Scientist: The target is the phage head completion protein from the Rhizobium/Agrobacterium group: MIDAGSLKERVALDKRARVSDGAGNYRSDFVEQFQRRAAFIYAGGSEAVVAERLQGRAILKVRLRKDVLSKTIGTDWQLRDVRRGTVYAIREADVVTDPLCVFLTVISGVAS

The starting nanobody, numbered sequentially along its chain, is: DVQLVESGGGLVHPGGSLRLSCAASGRTFSTLITGWFRQAPGKDREFVAAIRWSGGSTYYADSVQGRFTISRDNDKNSVYLQMNSLKPEDTAVYYCAASDLYYFVISPEGYDYWGRGTQVTVSS

This is the structural model for those sequences.
Amino acid sequence: MIDAGSLKERVALDKRARVSDGAGNYRSDFVEQFQRRAAFIYAGGSEAVVAERLQGRAILKVRLRKDVLSKTIGTDWQLRDVRRGTVYAIREADVVTDPLCVFLTVISGVAS
Amino acid sequence: DVQLVESGGGLVHPGGSLRLSCAASGRTFSTLITGWFRQAPGKDREFVAAIRWSGGSTYYADSVQGRFTISRDNDKNSVYLQMNSLKPEDTAVYYCAASDLYYFVISPEGYDYWGRGTQVTVSS
Repeated sequence: MIDAGSLKERVALDKRARVSDGAGNYRSDFVEQFQRRAAFIYAGGSEAVVAERLQGRAILKVRLRKDVLSKTIGTDWQLRDVRRGTVYAIREADVVTDPLCVFLTVISGVAS
Repeated sequence: DVQLVESGGGLVHPGGSLRLSCAASGRTFSTLITGWFRQAPGKDREFVAAIRWSGGSTYYADSVQGRFTISRDNDKNSVYLQMNSLKPEDTAVYYCAASDLYYFVISPEGYDYWGRGTQVTVSS
């Protein structure tokens, strides 16, 4: 099922955290938790996917290896394509169905 | 290239304080984040705190929040870690690290430049 060659891309997983602004205030900002190799798989066929593509957004399924860190990914995180710099919002995070993989449904052009 | 030199480590009793310094030299204008990691014997290197050079935003690991304060001095190209209320579990080699990424990063892989480390020992 998991083929190292099929995980061609490198992604960063960023979690929202409280970051001090240096003046005693806090802001919500993304903090990179880890990077993983991942496969990008286009999701197709649904009316929502078609609507997002007509608005110039990409909707994708992203597969990565399940481990103690990746199973903590939530839908309030963001996914970043390290090579291209593209940021994706995470719409769904399936960390339970497959024993070996995490599957994320992500959409481009939106930071969570 | 950026070179980082830590100083200020030492032996201190529980409840005491230390201030670590990290002096940066070289192409320091290209780094956006400077932070501190620590490594206790037999453990992995762990994130402690980081500061963004522009704007001075800071981020802390939960284990040090409220006890440690990271700061910077742009004129001296230096970053400081003020460590208060020290506990035996804070004993570790502390490393200064720098990254040209904009996002705060808690994994060591996100940092391109590292110092040699300075020993902090908290003991009775």

Colleague: All structures and binding outcomes here are computed predictions, and none has been measured.

Scientist: The first trial is T to A at binder position 58, in CDR2, where the backbone hydrogen-bonds to that of target S20. What happens?

Colleague: The modelled interaction gets stronger, making this the running best. A58 keeps the backbone bond, and binder framework residue Q65 gains a hydrogen bond to target Y26. The smaller side chain may let the nanobody settle differently.

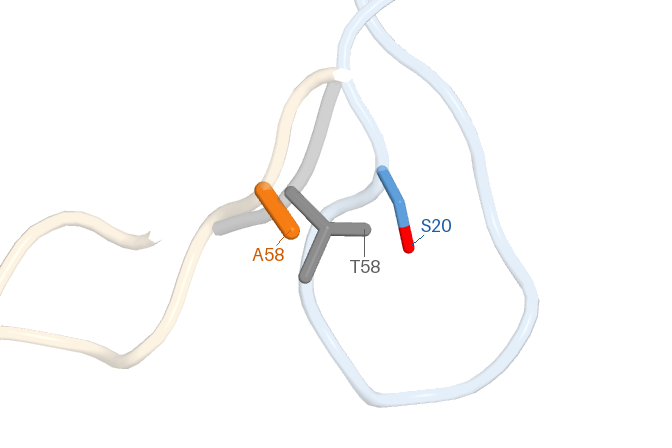
T to A at position 58 beside target S20, with the old side chain gray, the new one orange and the target blue. These views use one predicted model apiece and draw its polar contacts as dashes; a bond that most other predictions lack is treated as absent in the text.

Scientist: In CDR3, binder Y103 rests against target R80. What about Y to D at position 103?

Colleague: This is expected to be a much weaker binder, with no reliable placement on the target. Aspartate could attract arginine, but apparently that cannot replace the broad contact of a ring.

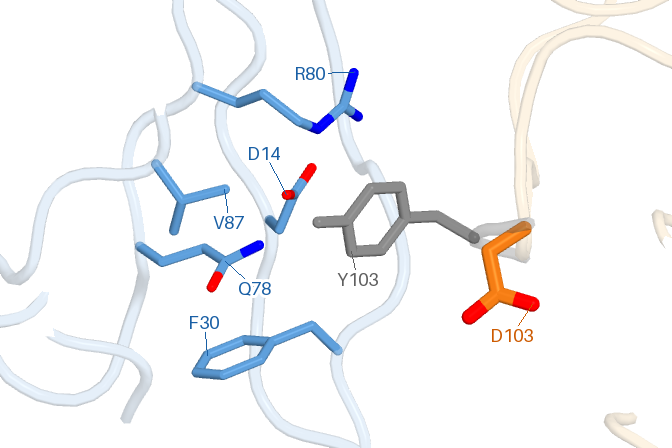
Y to D at position 103, overlaid on the earlier pose near target F30, Q78 and R80.

Scientist: Binder I106, also in CDR3, touches target Q33 and pairs backbones with target E32. How does I to W at position 106 fare?

Colleague: The modelled interaction gets much weaker, and the pose becomes uncertain. Tryptophan may be too bulky to let the backbones meet.

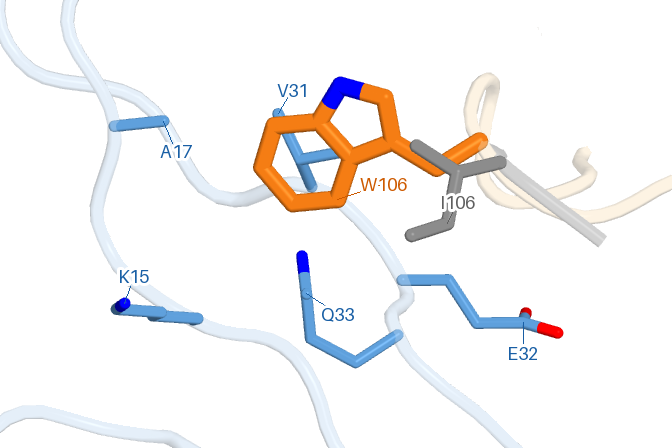
I to W at position 106, overlaid on the earlier pose near target V31, E32 and Q33.

Scientist: And I to T at position 106, putting something smaller beside target Q33?

Colleague: That too is expected to be a far weaker binder, with no dependable contacts. Threonine is branched like isoleucine but shorter and polar, so the site seems to need nonpolar surface as well as a suitable size.

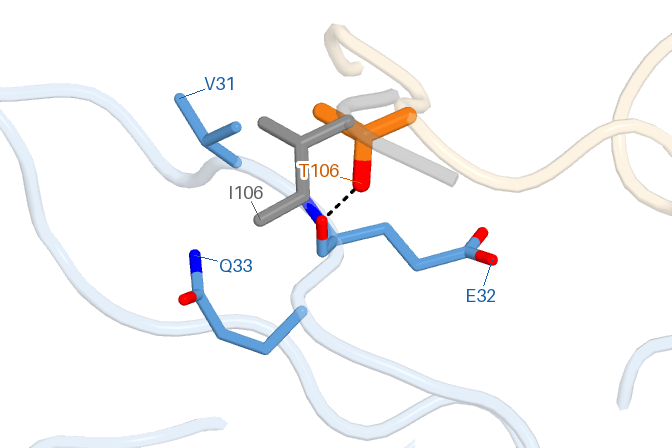
I to T at position 106, with target V31, E32 and Q33.

Scientist: Binder F104 in CDR3 lies against target V19 and V31 and shares a backbone hydrogen bond with target E32. What does F to E at position 104 do?

Colleague: The modelled interaction weakens sharply, leaving no clear pose. Burying a charge against valines is probably costly.

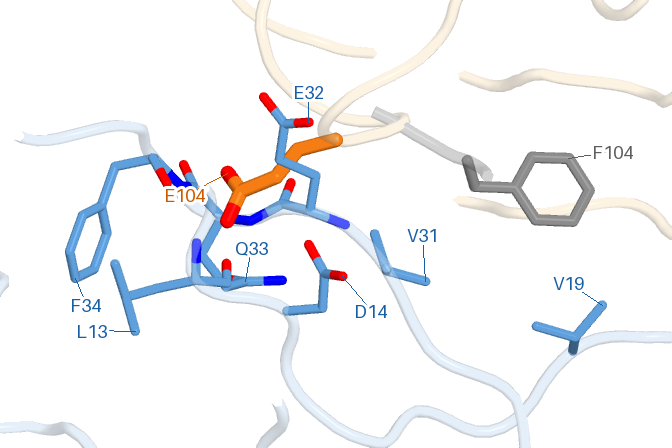
F to E at position 104, overlaid on the earlier pose near target V19, V31 and E32.

Scientist: In CDR2, binder Y59 covers target A17, V19 and V31. What follows from Y to G at position 59?

Colleague: A much weaker binder is expected, and its position on the target is unresolved. Glycine likely leaves that hydrophobic patch uncovered and may loosen the backbone.

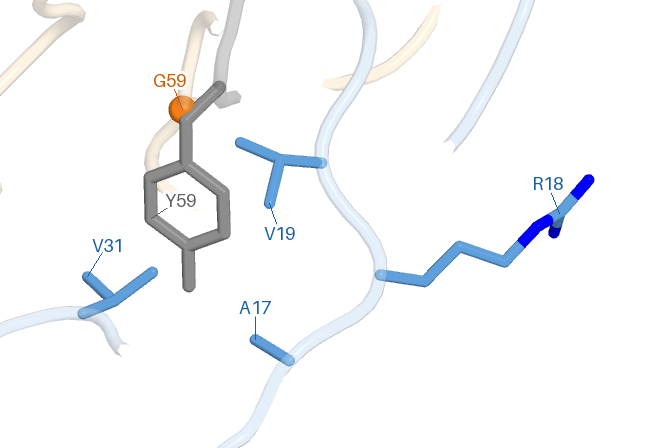
Y to G at position 59, with target A17, V19 and V31.

Scientist: Binder V105 in CDR3 leans on target E32. What about V to L at position 105?

Colleague: The modelled interaction gets far weaker, with no trustworthy arrangement of the chains. The substitution looks mild, but leucine reaches farther and may crowd the glutamate.

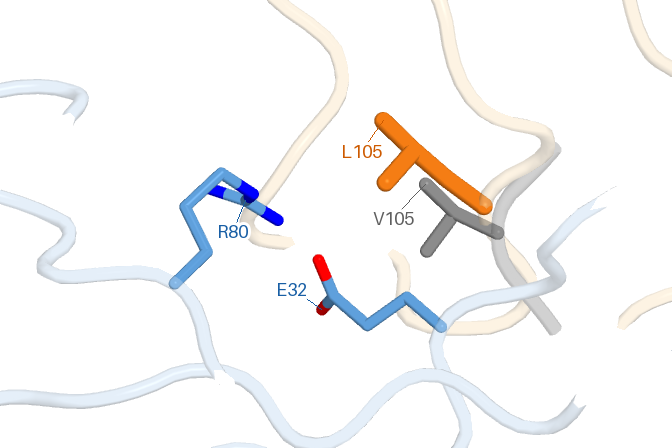
V to L at position 105, with target E32 and R80.

Scientist: How does F to Y at position 104 go, adding a hydroxyl to the ring that meets target V19 and V31?

Colleague: It is expected to be a weaker binder, though the loss is smaller than with glutamate. The pose is again uncertain. Keeping the ring probably helps, while the hydroxyl may suit the valines poorly.

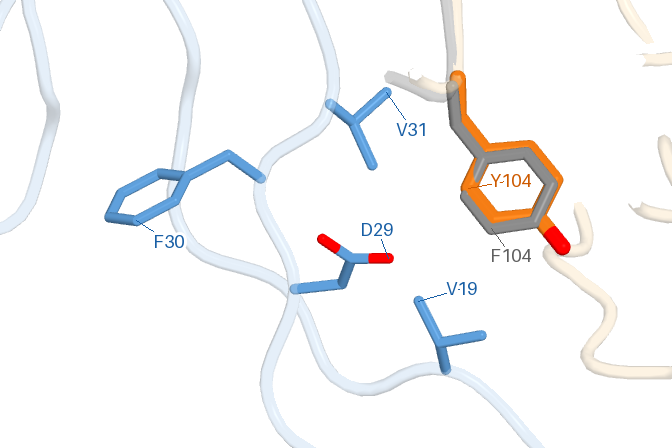
F to Y at position 104, with target V19, D29 and V31.

Scientist: And F to Q at position 104, offering those valines a neutral amide?

Colleague: The modelled interaction gets much weaker, and no convincing pose emerges. This suggests that glutamate's charge is not the whole problem, and that losing the hydrophobic ring matters too.

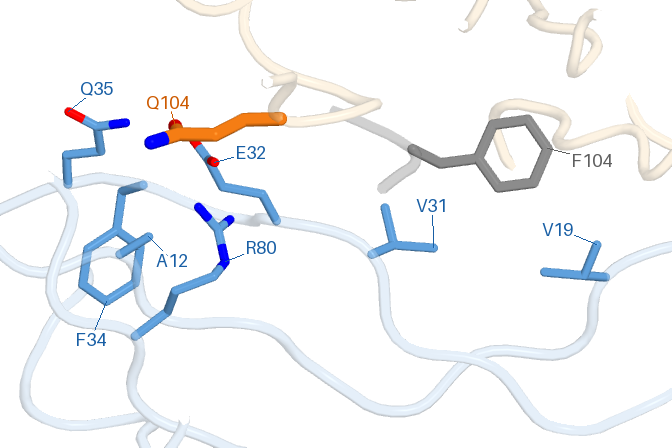
F to Q at position 104, overlaid on the earlier pose near target V19, V31 and E32.

Scientist: What about Y to E at position 103, replacing the ring against target R80?

Colleague: It is expected to be a far weaker binder, and its contacts cannot be assigned reliably. Even with more reach than aspartate, an acid seems a poor replacement for tyrosine.

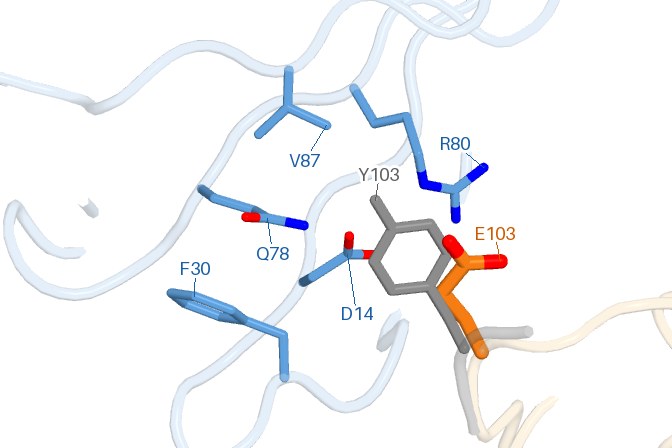
Y to E at position 103, with target F30, Q78 and R80.

Scientist: Binder A58 holds target S20 through its backbone. What does A to Y at position 58 change?

Colleague: The modelled interaction stays about the same, so the running best keeps alanine. Tyrosine retains the backbone bond and adds packing and hydrogen bonding with target S20. Binder S57 also meets target D21, and binder Y103 hydrogen-bonds to target Q78. However, binder R52 loses its salt bridge to target D29, and binder Q65 its bond to target Y26. The gains and losses plausibly cancel.

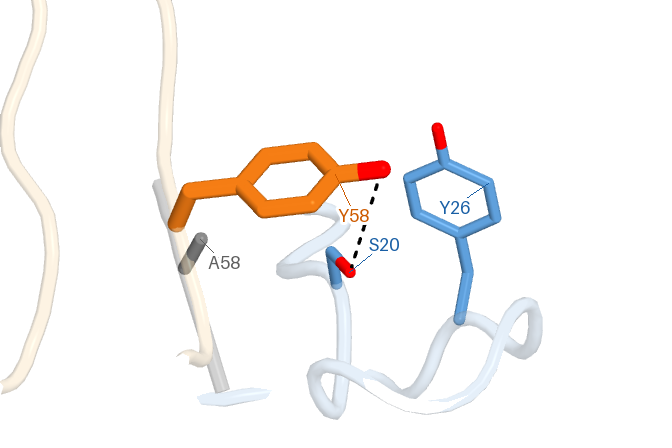
A to Y at position 58, with target S20 and Y26.

Scientist: Binder Y102 in CDR3 makes no consistent contact with the target. What comes of Y to N at position 102?

Colleague: This is expected to be a stronger binder and becomes the running best, with A58 retained. N102 has no lasting contact either, but neighbouring Y103 now touches target E32 and hydrogen-bonds to it and to target R80. The benefit may be indirect, through the shape of the loop.

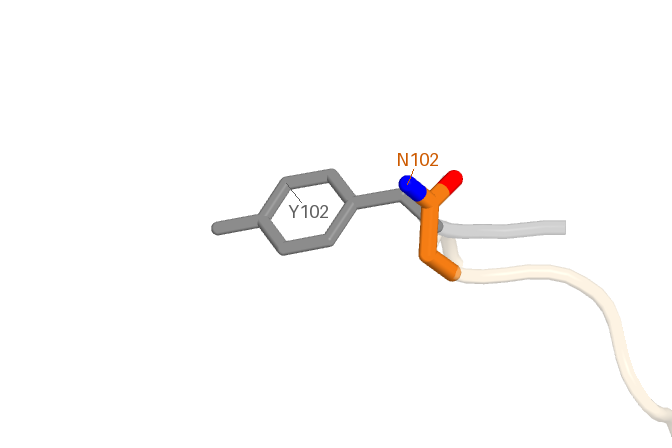
Y to N at position 102, with no target residue close enough to be drawn.

Scientist: On that design, what about Y to L at position 59, where the ring spans target A17, V19 and V31?

Colleague: The modelled interaction is essentially unchanged, and tyrosine stays. Leucine touches only target V31. Given the glycine result, a substantial hydrophobic side chain seems to matter here, but it need not be aromatic.

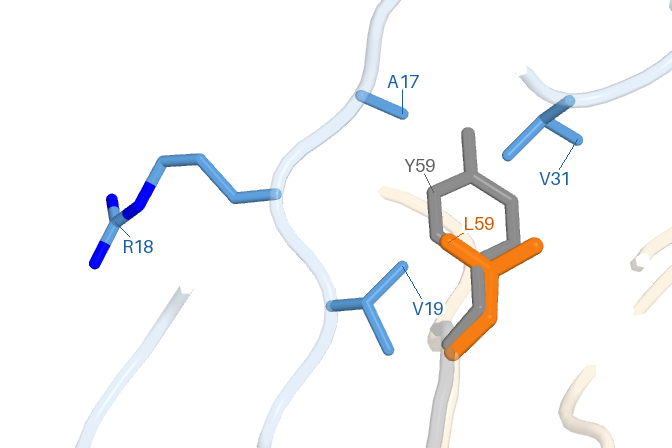
Y to L at position 59, with target A17, V19 and V31.

Scientist: Binder F104 still meets target V19, V31 and the E32 backbone. How does F to P at position 104 fare?

Colleague: A far weaker binder is expected, without a well-defined pose. Proline lacks both the aromatic ring and a backbone amide hydrogen, so it could disrupt packing and backbone pairing together.

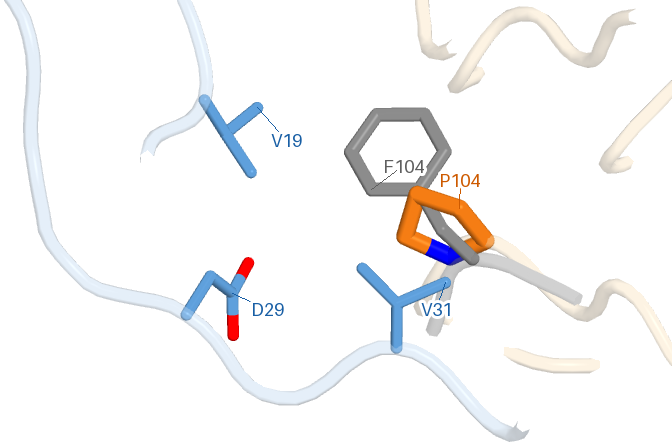
F to P at position 104, with target V19, D29 and V31.

Scientist: What about V to S at position 105, where valine sits against target E32?

Colleague: The modelled interaction gets much stronger, and serine joins the running best. S105 still touches target E32 and now hydrogen-bonds to it, while binder E109 comes against target Q35. Binder Y103 gives up its contacts with target E32 and its hydrogen bond to target R80. A small hydrogen-bond donor probably suits the glutamate better than valine does.

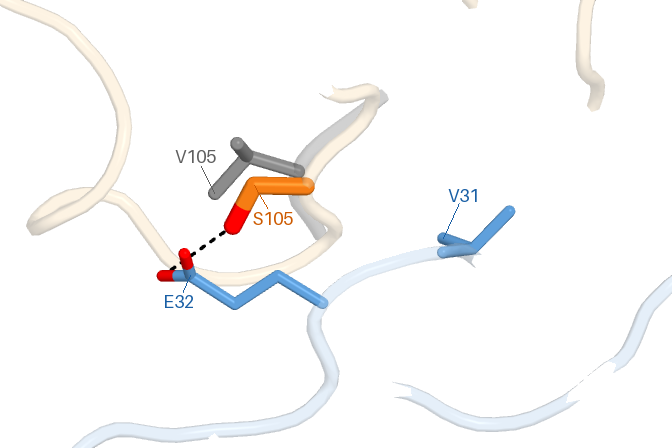
V to S at position 105, with target V31 and E32.

Scientist: And S to Y at position 105, exchanging the serine bonded to target E32 for another hydroxyl-bearing residue?

Colleague: The modelled interaction gets far weaker, and the binder has no reliable placement. Tyrosine's hydroxyl sits at the end of a large ring. Together with the leucine result, this suggests limited room.

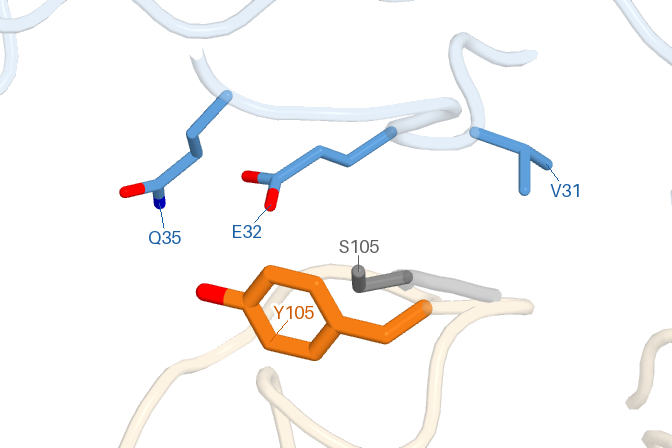
S to Y at position 105, with target V31, E32 and Q35.

Scientist: With N102 and S105 in place, binder Y103 still rests on target R80. What does Y to D at position 103 do now?

Colleague: It is expected to be a weaker binder, though the drop is smaller than before. This time D103 forms a salt bridge with target R80. Even so, the ring seems more useful, perhaps because the charges must shed water to pair.

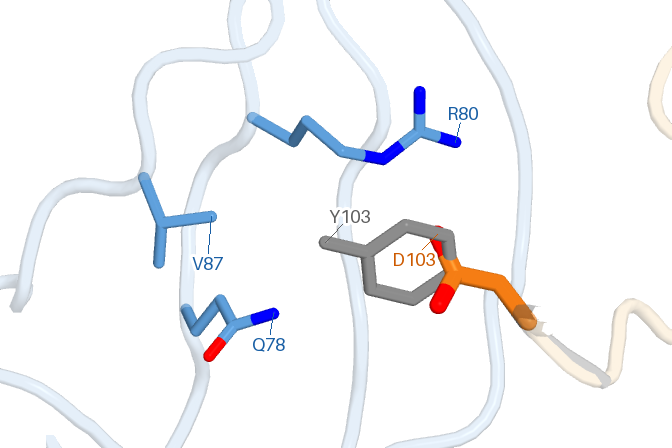
Y to D at position 103, with target Q78, R80 and V87.

Scientist: Which design is best overall?

Colleague: The one combining T to A at position 58, Y to N at position 102 and V to S at position 105. It is expected to be a much stronger binder than the start, with moderate confidence in the predicted interface.

Its sequence is: DVQLVESGGGLVHPGGSLRLSCAASGRTFSTLITGWFRQAPGKDREFVAAIRWSGGSAYYADSVQGRFTISRDNDKNSVYLQMNSLKPEDTAVYYCAASDLNYFSISPEGYDYWGRGTQVTVSS

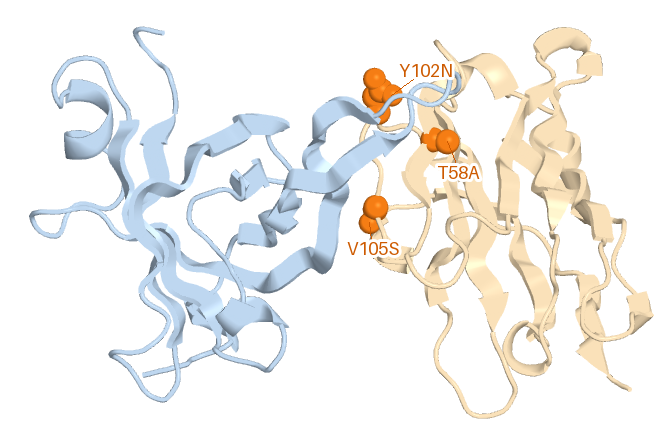
The whole final complex, with the target pale blue, the binder pale orange and the substituted side chains as orange spheres.

Scientist: So what does this target want from a binder?

Colleague: The predictions favor backbone pairing with its strands, from binder position 58 to target S20 and from binder positions 104 and 106 to target E32. They favor hydrophobic cover around target V19 and V31, supplied by phenylalanine at 104 and tyrosine or leucine at 59. Binder Y103 suits target R80, binder I106 suits target Q33, and a small polar serine at 105 suits target E32. Alanine suffices at 58, and asparagine at 102 appears to help indirectly.

They disfavor glycine at 59, acids at 103, polar groups or proline at 104, bulk at 105, and tryptophan or threonine at 106.